Client: The target is the 4-fold beta flower protein from the Burkholderia cepacia complex: MLALYQKNGAVYAWLDETSGRILDLRGKNLAFVDGDSVYGWNGRHIGWWQDGHIRDQNGAVAMFTDAASNLGVVAPVKAVRPVQPIKSIAPIRPVKSVKPIRPVRQLSWAAKMPF

The starting nanobody, numbered sequentially along its chain, is: QVQLVESGGGLVQAGGSLRLSCAASGLISSNYGYGWFRQAPGKEREFVAAINFLNLPKYADSVKGRFTISRDNSKNTQYLQMNSLKPEDTAVYYCAANGYTISGSASRVEYWGQGTQVTVSS

A model of the two together, with the target as the first chain:
Amino acid sequence: MLALYQKNGAVYAWLDETSGRILDLRGKNLAFVDGDSVYGWNGRHIGWWQDGHIRDQNGAVAMFTDAASNLGVVAPVKAVRPVQPIKSIAPIRPVKSVKPIRPVRQLSWAAKMPF
Amino acid sequence: QVQLVESGGGLVQAGGSLRLSCAASGLISSNYGYGWFRQAPGKEREFVAAINFLNLPKYADSVKGRFTISRDNSKNTQYLQMNSLKPEDTAVYYCAANGYTISGSASRVEYWGQGTQVTVSS
């Protein structure tokens, strides 16, 4: 799985490239990626996937992968990756909410994780 | 039924460039990964490049820095930009598609194109 690093350089979550799921460090389902968007398992739009990273609804950087570009913020030194968890069973994908208007990109870190 | 149609192959001098295109048609999910494999005469089909459903590319070591894969979802088309071509790049290039991602293994590919010939002369 692909590591999602937060502002302090620690791994916040795992992105499963085979299913599009985002999992916590214990393997629990947090969210999923569909196209350019990130959704919660309640179907709500909660963030944006672009250029190898995730932005919040304000357009600020929440977390990034090793493939990230165009962050507009100084990337931290990455912490040692934890052992990847055993993945929980994938939920049935919900009906997704209407996608909002994409925000203007911010040159800042998100104040709060979107999930 | 899914169809993959390659174009852009041909003859080019060493050091030159080509851009391969692969257009996908039929019922194909937006969550598909695309890729390219190649087969030279007398060799096994080998992985070249892939771009997954997250728009994240992967490359074979032999092509890193020279080849760039991209996709245009509005046209259901993927592209392989091949720069600094070498005679050893001569092969039939096959477009591939699979749900979410393409691995380096041809055995996990759901859909293949018919192939396009690339010939690099010295």
């Amino acid at each position: 799985m692909l590591a999602l690093y937060q502002k302090n350089g620690a791994v916040y979550a795992w992105l499963d490239e085979t299913s599009g799921r985002i999992l916590d460090l214990r393997g629990k389902n947090l969210a999923f990626v569909d196209g350019d968007s990130v959704y919660g398992w309640n179907g709500r739009h909660i963030g944006w996937w672009q250029d190898g990273h995730i932005r919040d609804q304000n357009g600020a950087v929440a977390m990034f992968t090793d493939a990230a570009s165009n962050l507009g913020v100084v990337a931290p030194v990455k912490a040692v990756r934890p052992v990847q968890p055993i993945k929980s069973i994938a939920p049935i994908r919900p009906v997704k909410s209407v996608k909002p208007i994409r925000p203007v990109r911010q040159l800042s870190w998100a104040a709060k994780m979107p999930f | 039924q899914v169809q993959l149609v390659e174009s852009g192959g041909g003859l080019v001098q060493a050091g030159g460039s080509l851009r391969l295109s692969c257009a996908a048609s039929g019922l194909i999910s937006s969550n598909y990964g695309y890729g390219w494999f190649r087969q030279a005469p007398g060799k096994e089909r080998e992985f070249v490049a892939a771009i997954n459903f997250l728009n994240l590319p992967k490359y074979a070591d032999s092509v890193k820095g020279r080849f760039t894969i991209s996709r245009d979802n509005s046209k259901n088309t993927q592209y392989l930009q091949m720069n600094s071509l070498k005679p050893e790049d001569t092969a039939v290039y096959y477009c591939a598609a699979n749900g979410y991602t393409i691995s380096g293994s041809a055995s996990r590919v759901e859909y293949w194109g018919q192939g396009t010939q690339v010939t690099v002369s010295s």

Consultant: All structures and binding outcomes here are computed, and would need experiments to confirm them.

Client: In the first trial, what's the binding outcome of F53P?

Consultant: A predicted reduction. The binder's F53, in CDR2, rests against target E17 and G20, whereas the proline variant has no reliable pose. Proline's small ring probably cannot cover the same surface. The starting design remains the baseline.

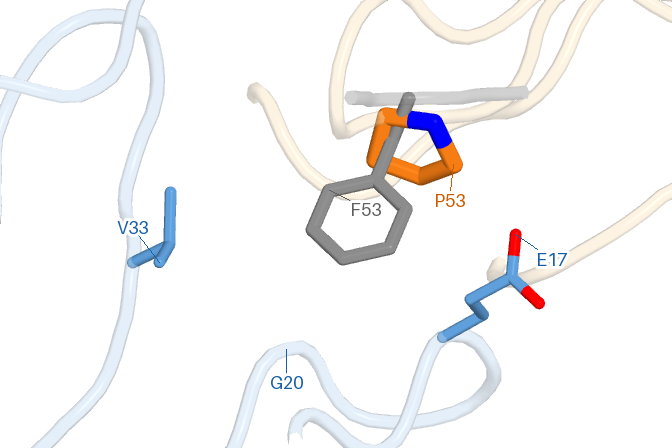
F53P beside target E17, G20 and V33, with the old side chain gray, the new one orange and target residues blue. The close-ups each come from a single predicted structure, whose polar contacts are dashed; a bond that most other predictions lack is treated as absent in the text.

Client: Imagine the baseline with only N31D. How would its affinity compare?

Consultant: Lower, by prediction. N31 in CDR1 just grazes target D34, G35 and R93, and with aspartate the binder's placement becomes uncertain. A negative charge so near the target's D34 may be unwelcome.

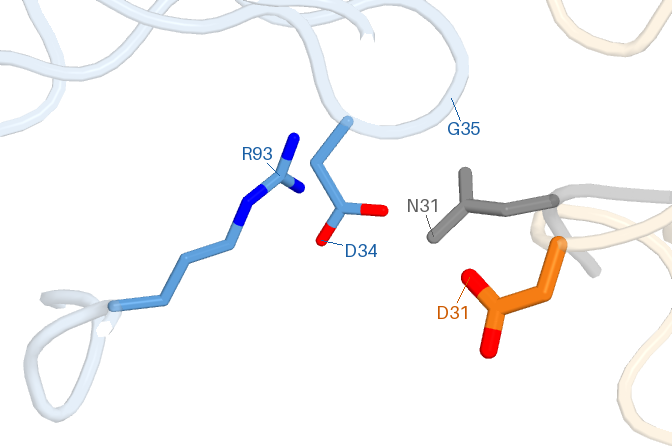
N31D near target D34, G35 and R93.

Client: Is the G99K variant predicted to be the better binder?

Consultant: Yes, predicted better, and it becomes the baseline. Neither glycine nor lysine at this CDR3 position touches the target consistently, so the contacts don't explain the gain.

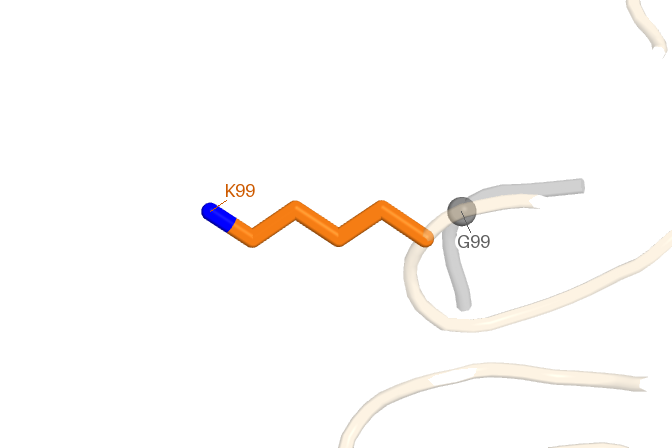
G99K, with no target residue close enough to draw.

Client: What does N31L do to binding?

Consultant: It brings a large predicted reduction. In the current baseline, N31 hydrogen-bonds to target D34. Leucine leaves no dependable pose, perhaps because it puts greasy bulk beside a charged group it cannot bond with.

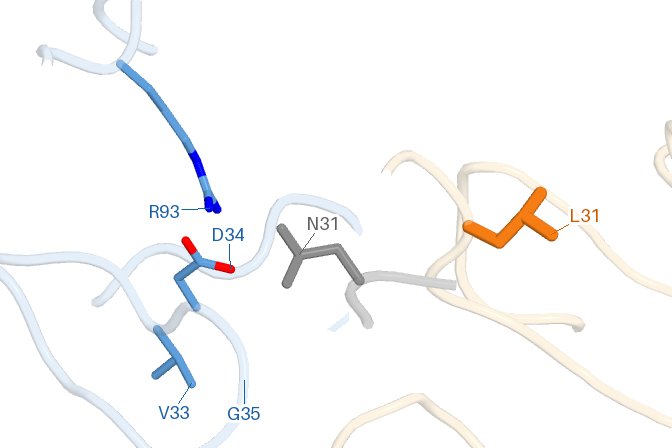
N31L laid onto the earlier pose, by target V33, D34, G35 and R93.

Client: Suppose I28T, L54P and N55G come together. How would affinity compare?

Consultant: It is predicted to be higher, and all three swaps enter the baseline. In CDR1, T28 lies against target G35, where I28 has no lasting contact. In CDR2, L54 touches target L15, V33 and W49 and bonds to W49 through its backbone; P54 instead sits against L2 and W49. G55 brushes target A67, while N55 has no regular partner.

Elsewhere, binder S30 gains a hydrogen bond to the target's G35 backbone, F53 reaches target L15, and N31 trades its bond to target D34 for contact with G35. The benefit may come from this broader refitting, and no single swap can take the credit.

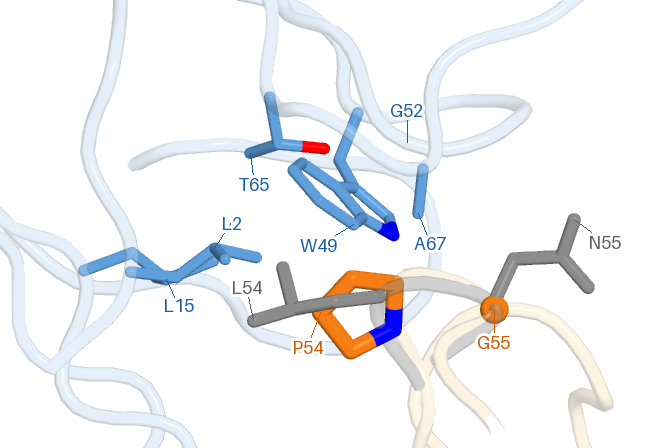
L54P and N55G, with the old binder laid onto the new pose, near target L2, L15, W49 and A67.

Client: Does Y100V make a better binder?

Consultant: No, it is predicted far worse. Y100 in CDR3 lies across target T18, S19 and G20, and hydrogen-bonds to R93 and the backbone of V33. The valine variant cannot be placed reliably, plausibly because it lacks both tyrosine's reach and its hydroxyl.

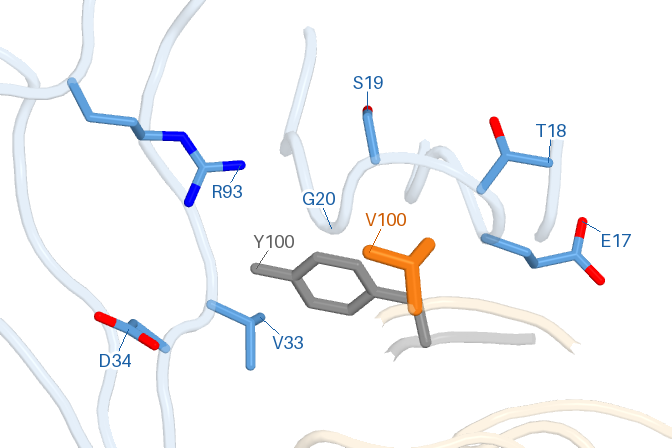
Y100V laid onto the earlier pose, by target T18, S19, G20, V33 and R93.

Client: What's the outcome of combining F53I, P54I and Y100S?

Consultant: A large predicted reduction, with a shifted pose. The baseline's F53 nestles among target L15, E17, G20, V33 and W49, but I53 moves to T18 and S19. I54 exchanges proline's packing against target L2 and W49 for L15, E17 and V33, plus a backbone bond to W49. S100 touches only target T18, bonding to its backbone.

Binder S30 and N31 also lose target G35, and binder L56 moves from target L2 to W49. Removing both aromatic rings may unseat the binder, though the trial doesn't separate the swaps.

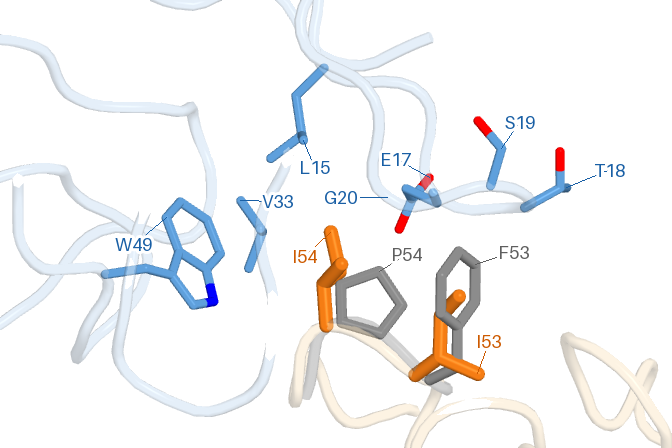
P54I and F53I, with the old binder laid onto the new pose, among target L15, E17, T18, S19, V33 and W49.

Client: Picture the baseline with N31T, F53V and Y100G. Where would its affinity stand?

Consultant: Far lower, by prediction. No trustworthy pose emerges to replace N31's contact with target G35 or the broad footprints of F53 and Y100. The missing rings are again plausible culprits, but each swap's share is unknown.

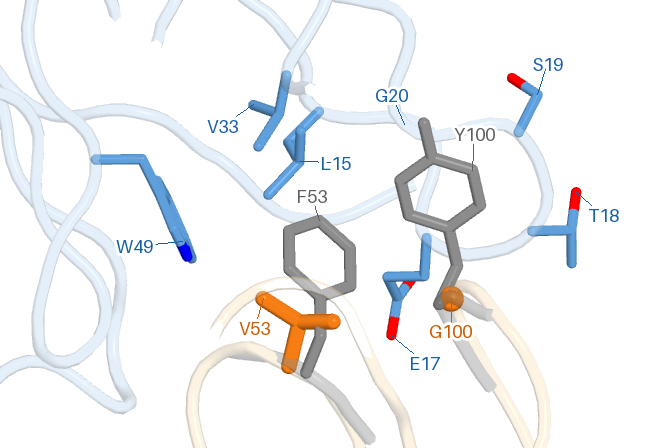
Y100G and F53V laid onto the earlier pose, near target L15, T18, G20, V33 and W49.

Client: Is Y100I expected to bind better?

Consultant: No, far worse. Tyrosine spans the target's T18 to G20 stretch and bonds to V33 and R93, while isoleucine yields no convincing pose. As with valine, being hydrophobic seems insufficient here.

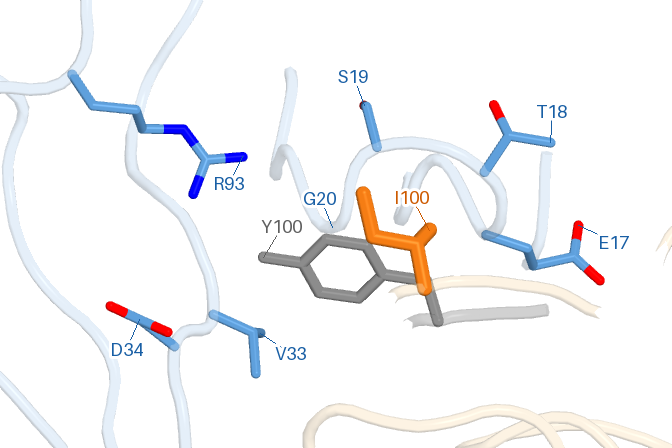
Y100I laid onto the earlier pose, beside target T18, S19, G20, V33 and R93.

Client: What happens to binding with F53S?

Consultant: A large predicted drop. F53 contacts the target's hydrophobic strand residues L15, V33 and W49, along with E17 and G20. With serine the pose is unresolved, and a small polar side chain would probably leave that patch poorly covered.

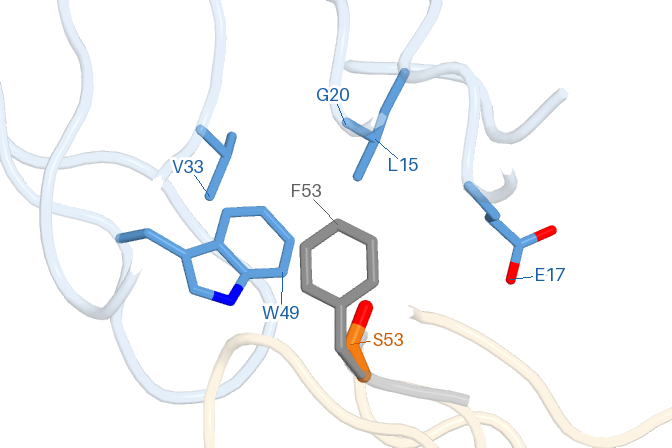
F53S among target L15, E17, G20, V33 and W49.

Client: Imagine N31G as the only swap. How would affinity compare?

Consultant: It is predicted higher, so G31 joins the baseline. Where N31 simply leans on target G35, glycine forms a backbone-to-backbone hydrogen bond with it. Binder T28 also reaches target D36, and framework N73 bonds to target D51. Shedding the side chain may let CDR1 settle closer to this target loop.

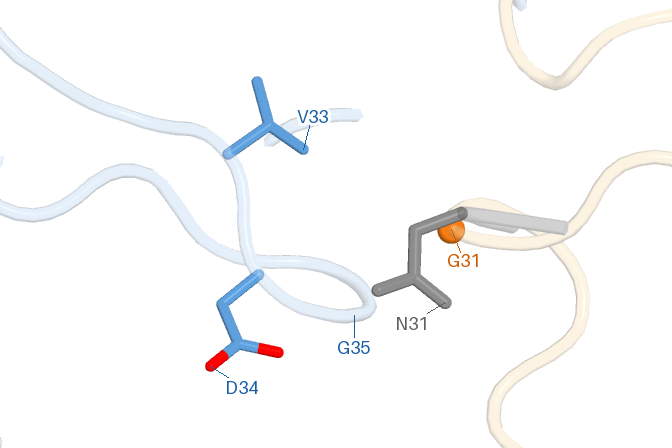
N31G next to target V33, D34 and G35.

Client: Is the Y100F variant the better binder?

Consultant: No, predicted worse. Phenylalanine keeps the packing against target T18, S19 and G20 but loses the hydrogen bonds to R93 and the V33 backbone. A like-charge approach between binder K99 and target R93 also disappears, without rescuing the result. The hydroxyl appears to matter, and the steeper losses with valine and isoleucine suggest the ring does too.

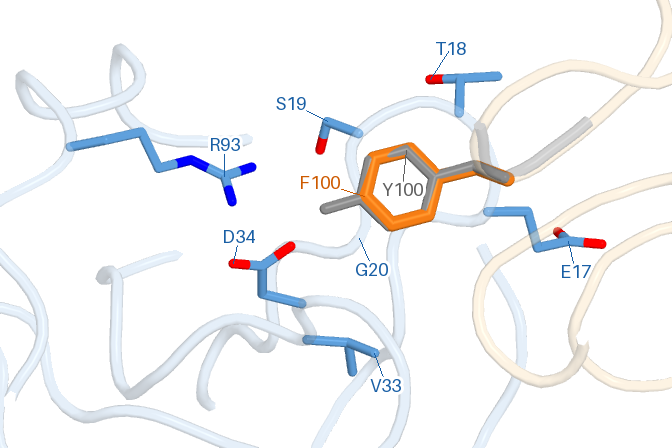
Y100F against target T18, S19, G20, V33 and R93.

Client: What's the binding outcome of G31P?

Consultant: A large predicted reduction. Glycine's backbone bond to target G35 gives way to proline resting on D34. Binder T28 loses target G35 and D36, and S30 loses its bond to G35. New backbone bonds, from binder S29 to target G35 and from S30 to target D34, don't make up for it. Proline has no backbone NH and restricts the chain, which likely forces a poorer fit for CDR1.

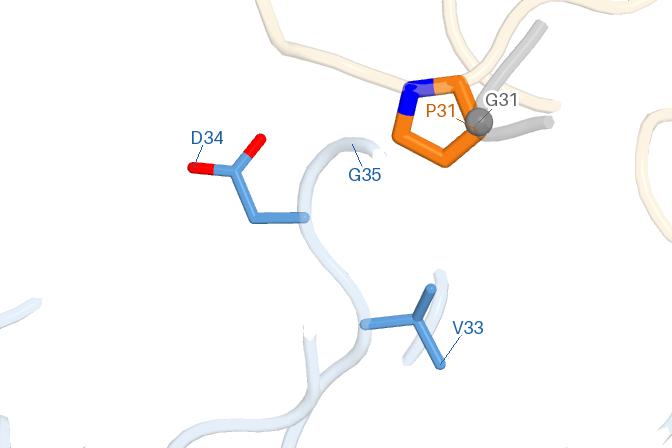
G31P beside target V33, D34 and G35.

Client: If only N52H differs from the baseline, how does affinity compare?

Consultant: It is computed to be far lower. N52 in CDR2 hydrogen-bonds to target E17, and histidine gives no credible pose. Its bulkier ring may be unable to put a donor where asparagine's amide does.

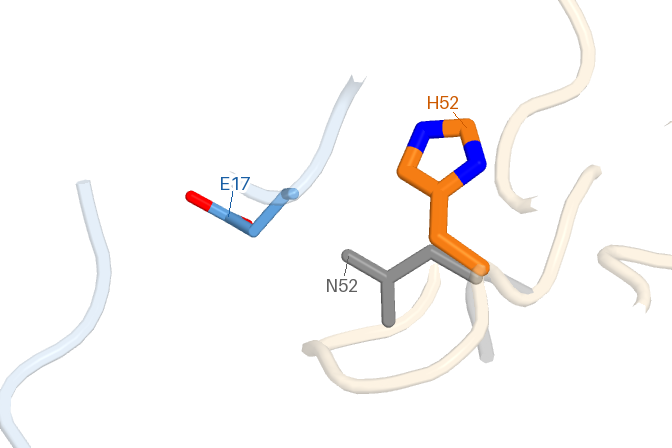
N52H laid onto the earlier pose, near target E17.

Client: Is P54Q predicted to improve on the baseline?

Consultant: No, it comes out far worse. P54 fits against target L2 and W49, whereas the glutamine variant has no well-defined placement. A long, flexible polar chain probably suits that nonpolar surface less than a compact ring does.

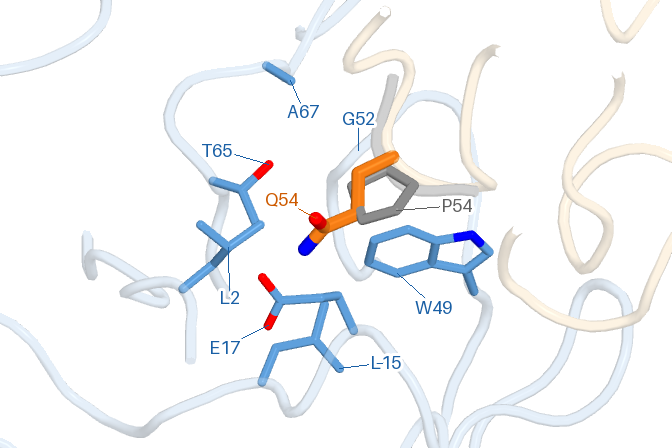
P54Q near target L2, L15, W49 and T65.

Client: And what's the outcome of P54N?

Consultant: A predicted reduction. Asparagine retains target L2 and W49 and adds packing and a hydrogen bond with T65, while binder N73 loses its bond to target D51. That loss, or the loss of proline's rigidity, may outweigh the new interaction.

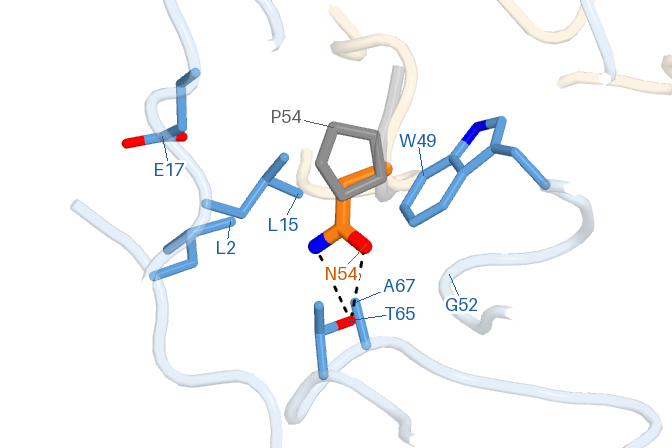
P54N beside target L2, W49 and T65.

Client: Consider S30N, N52Y and P54L together. How would affinity compare?

Consultant: Far lower, as modelled. In the baseline, S30 bonds to the target's G35 backbone and, through its own backbone, to W49. N52 bonds to target E17, and P54 meets target L2 and W49. The variant has no reliable pose. Crowding by tyrosine would echo N52H, but this trial cannot single out a cause.

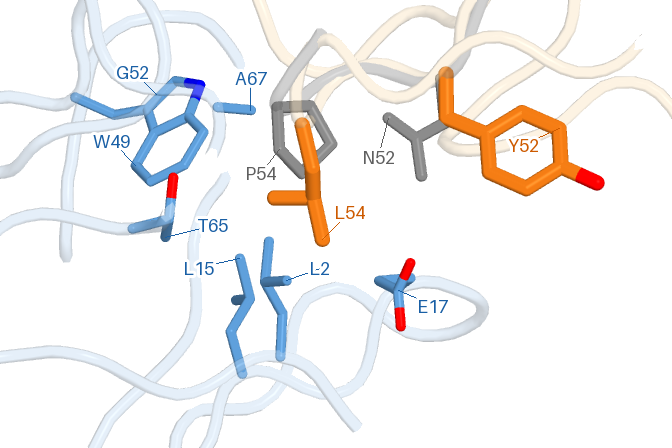
P54L and N52Y laid onto the earlier pose, by target L2, L15, E17 and W49.

Client: Which design is best overall?

Consultant: The one carrying I28T, N31G, L54P, N55G and G99K. It is predicted to bind far better than the start, with a confidently modelled interface: QVQLVESGGGLVQAGGSLRLSCAASGLTSSGYGYGWFRQAPGKEREFVAAINFPGLPKYADSVKGRFTISRDNSKNTQYLQMNSLKPEDTAVYYCAANKYTISGSASRVEYWGQGTQVTVSS

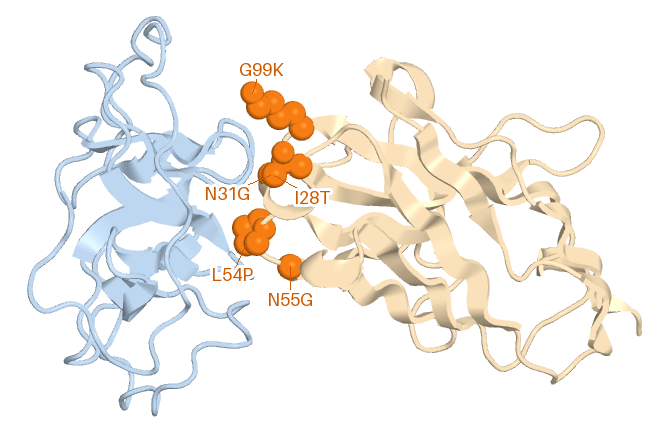
The whole final complex, target pale blue and binder pale orange, with side chains that differ from the start as orange spheres.

Client: So what does this target want from a binder?

Consultant: The predictions favor aromatic anchors. Binder F53 covers the hydrophobic patch of target L15, V33 and W49. Y100 lays its ring along target T18 to G20, with its hydroxyl apparently supplying the bonds to V33 and R93.

Around them, compact residues are favored: asparagine at 52 to bond with target E17, proline at 54 against target L2 and W49, and glycine at 31 for a backbone bond to target G35, which binder T28 and S30 also engage. In the final model, binder K99 forms a salt bridge with target D34, though it also lies near the target's like-charged R93. Binder L56, N73 and T101 add contacts that no swap tests directly.

The predictions argue against giving up either aromatic ring or the tyrosine hydroxyl, and against a bulky ring at 52, polar amides at 54, or aspartate, leucine or proline at 31.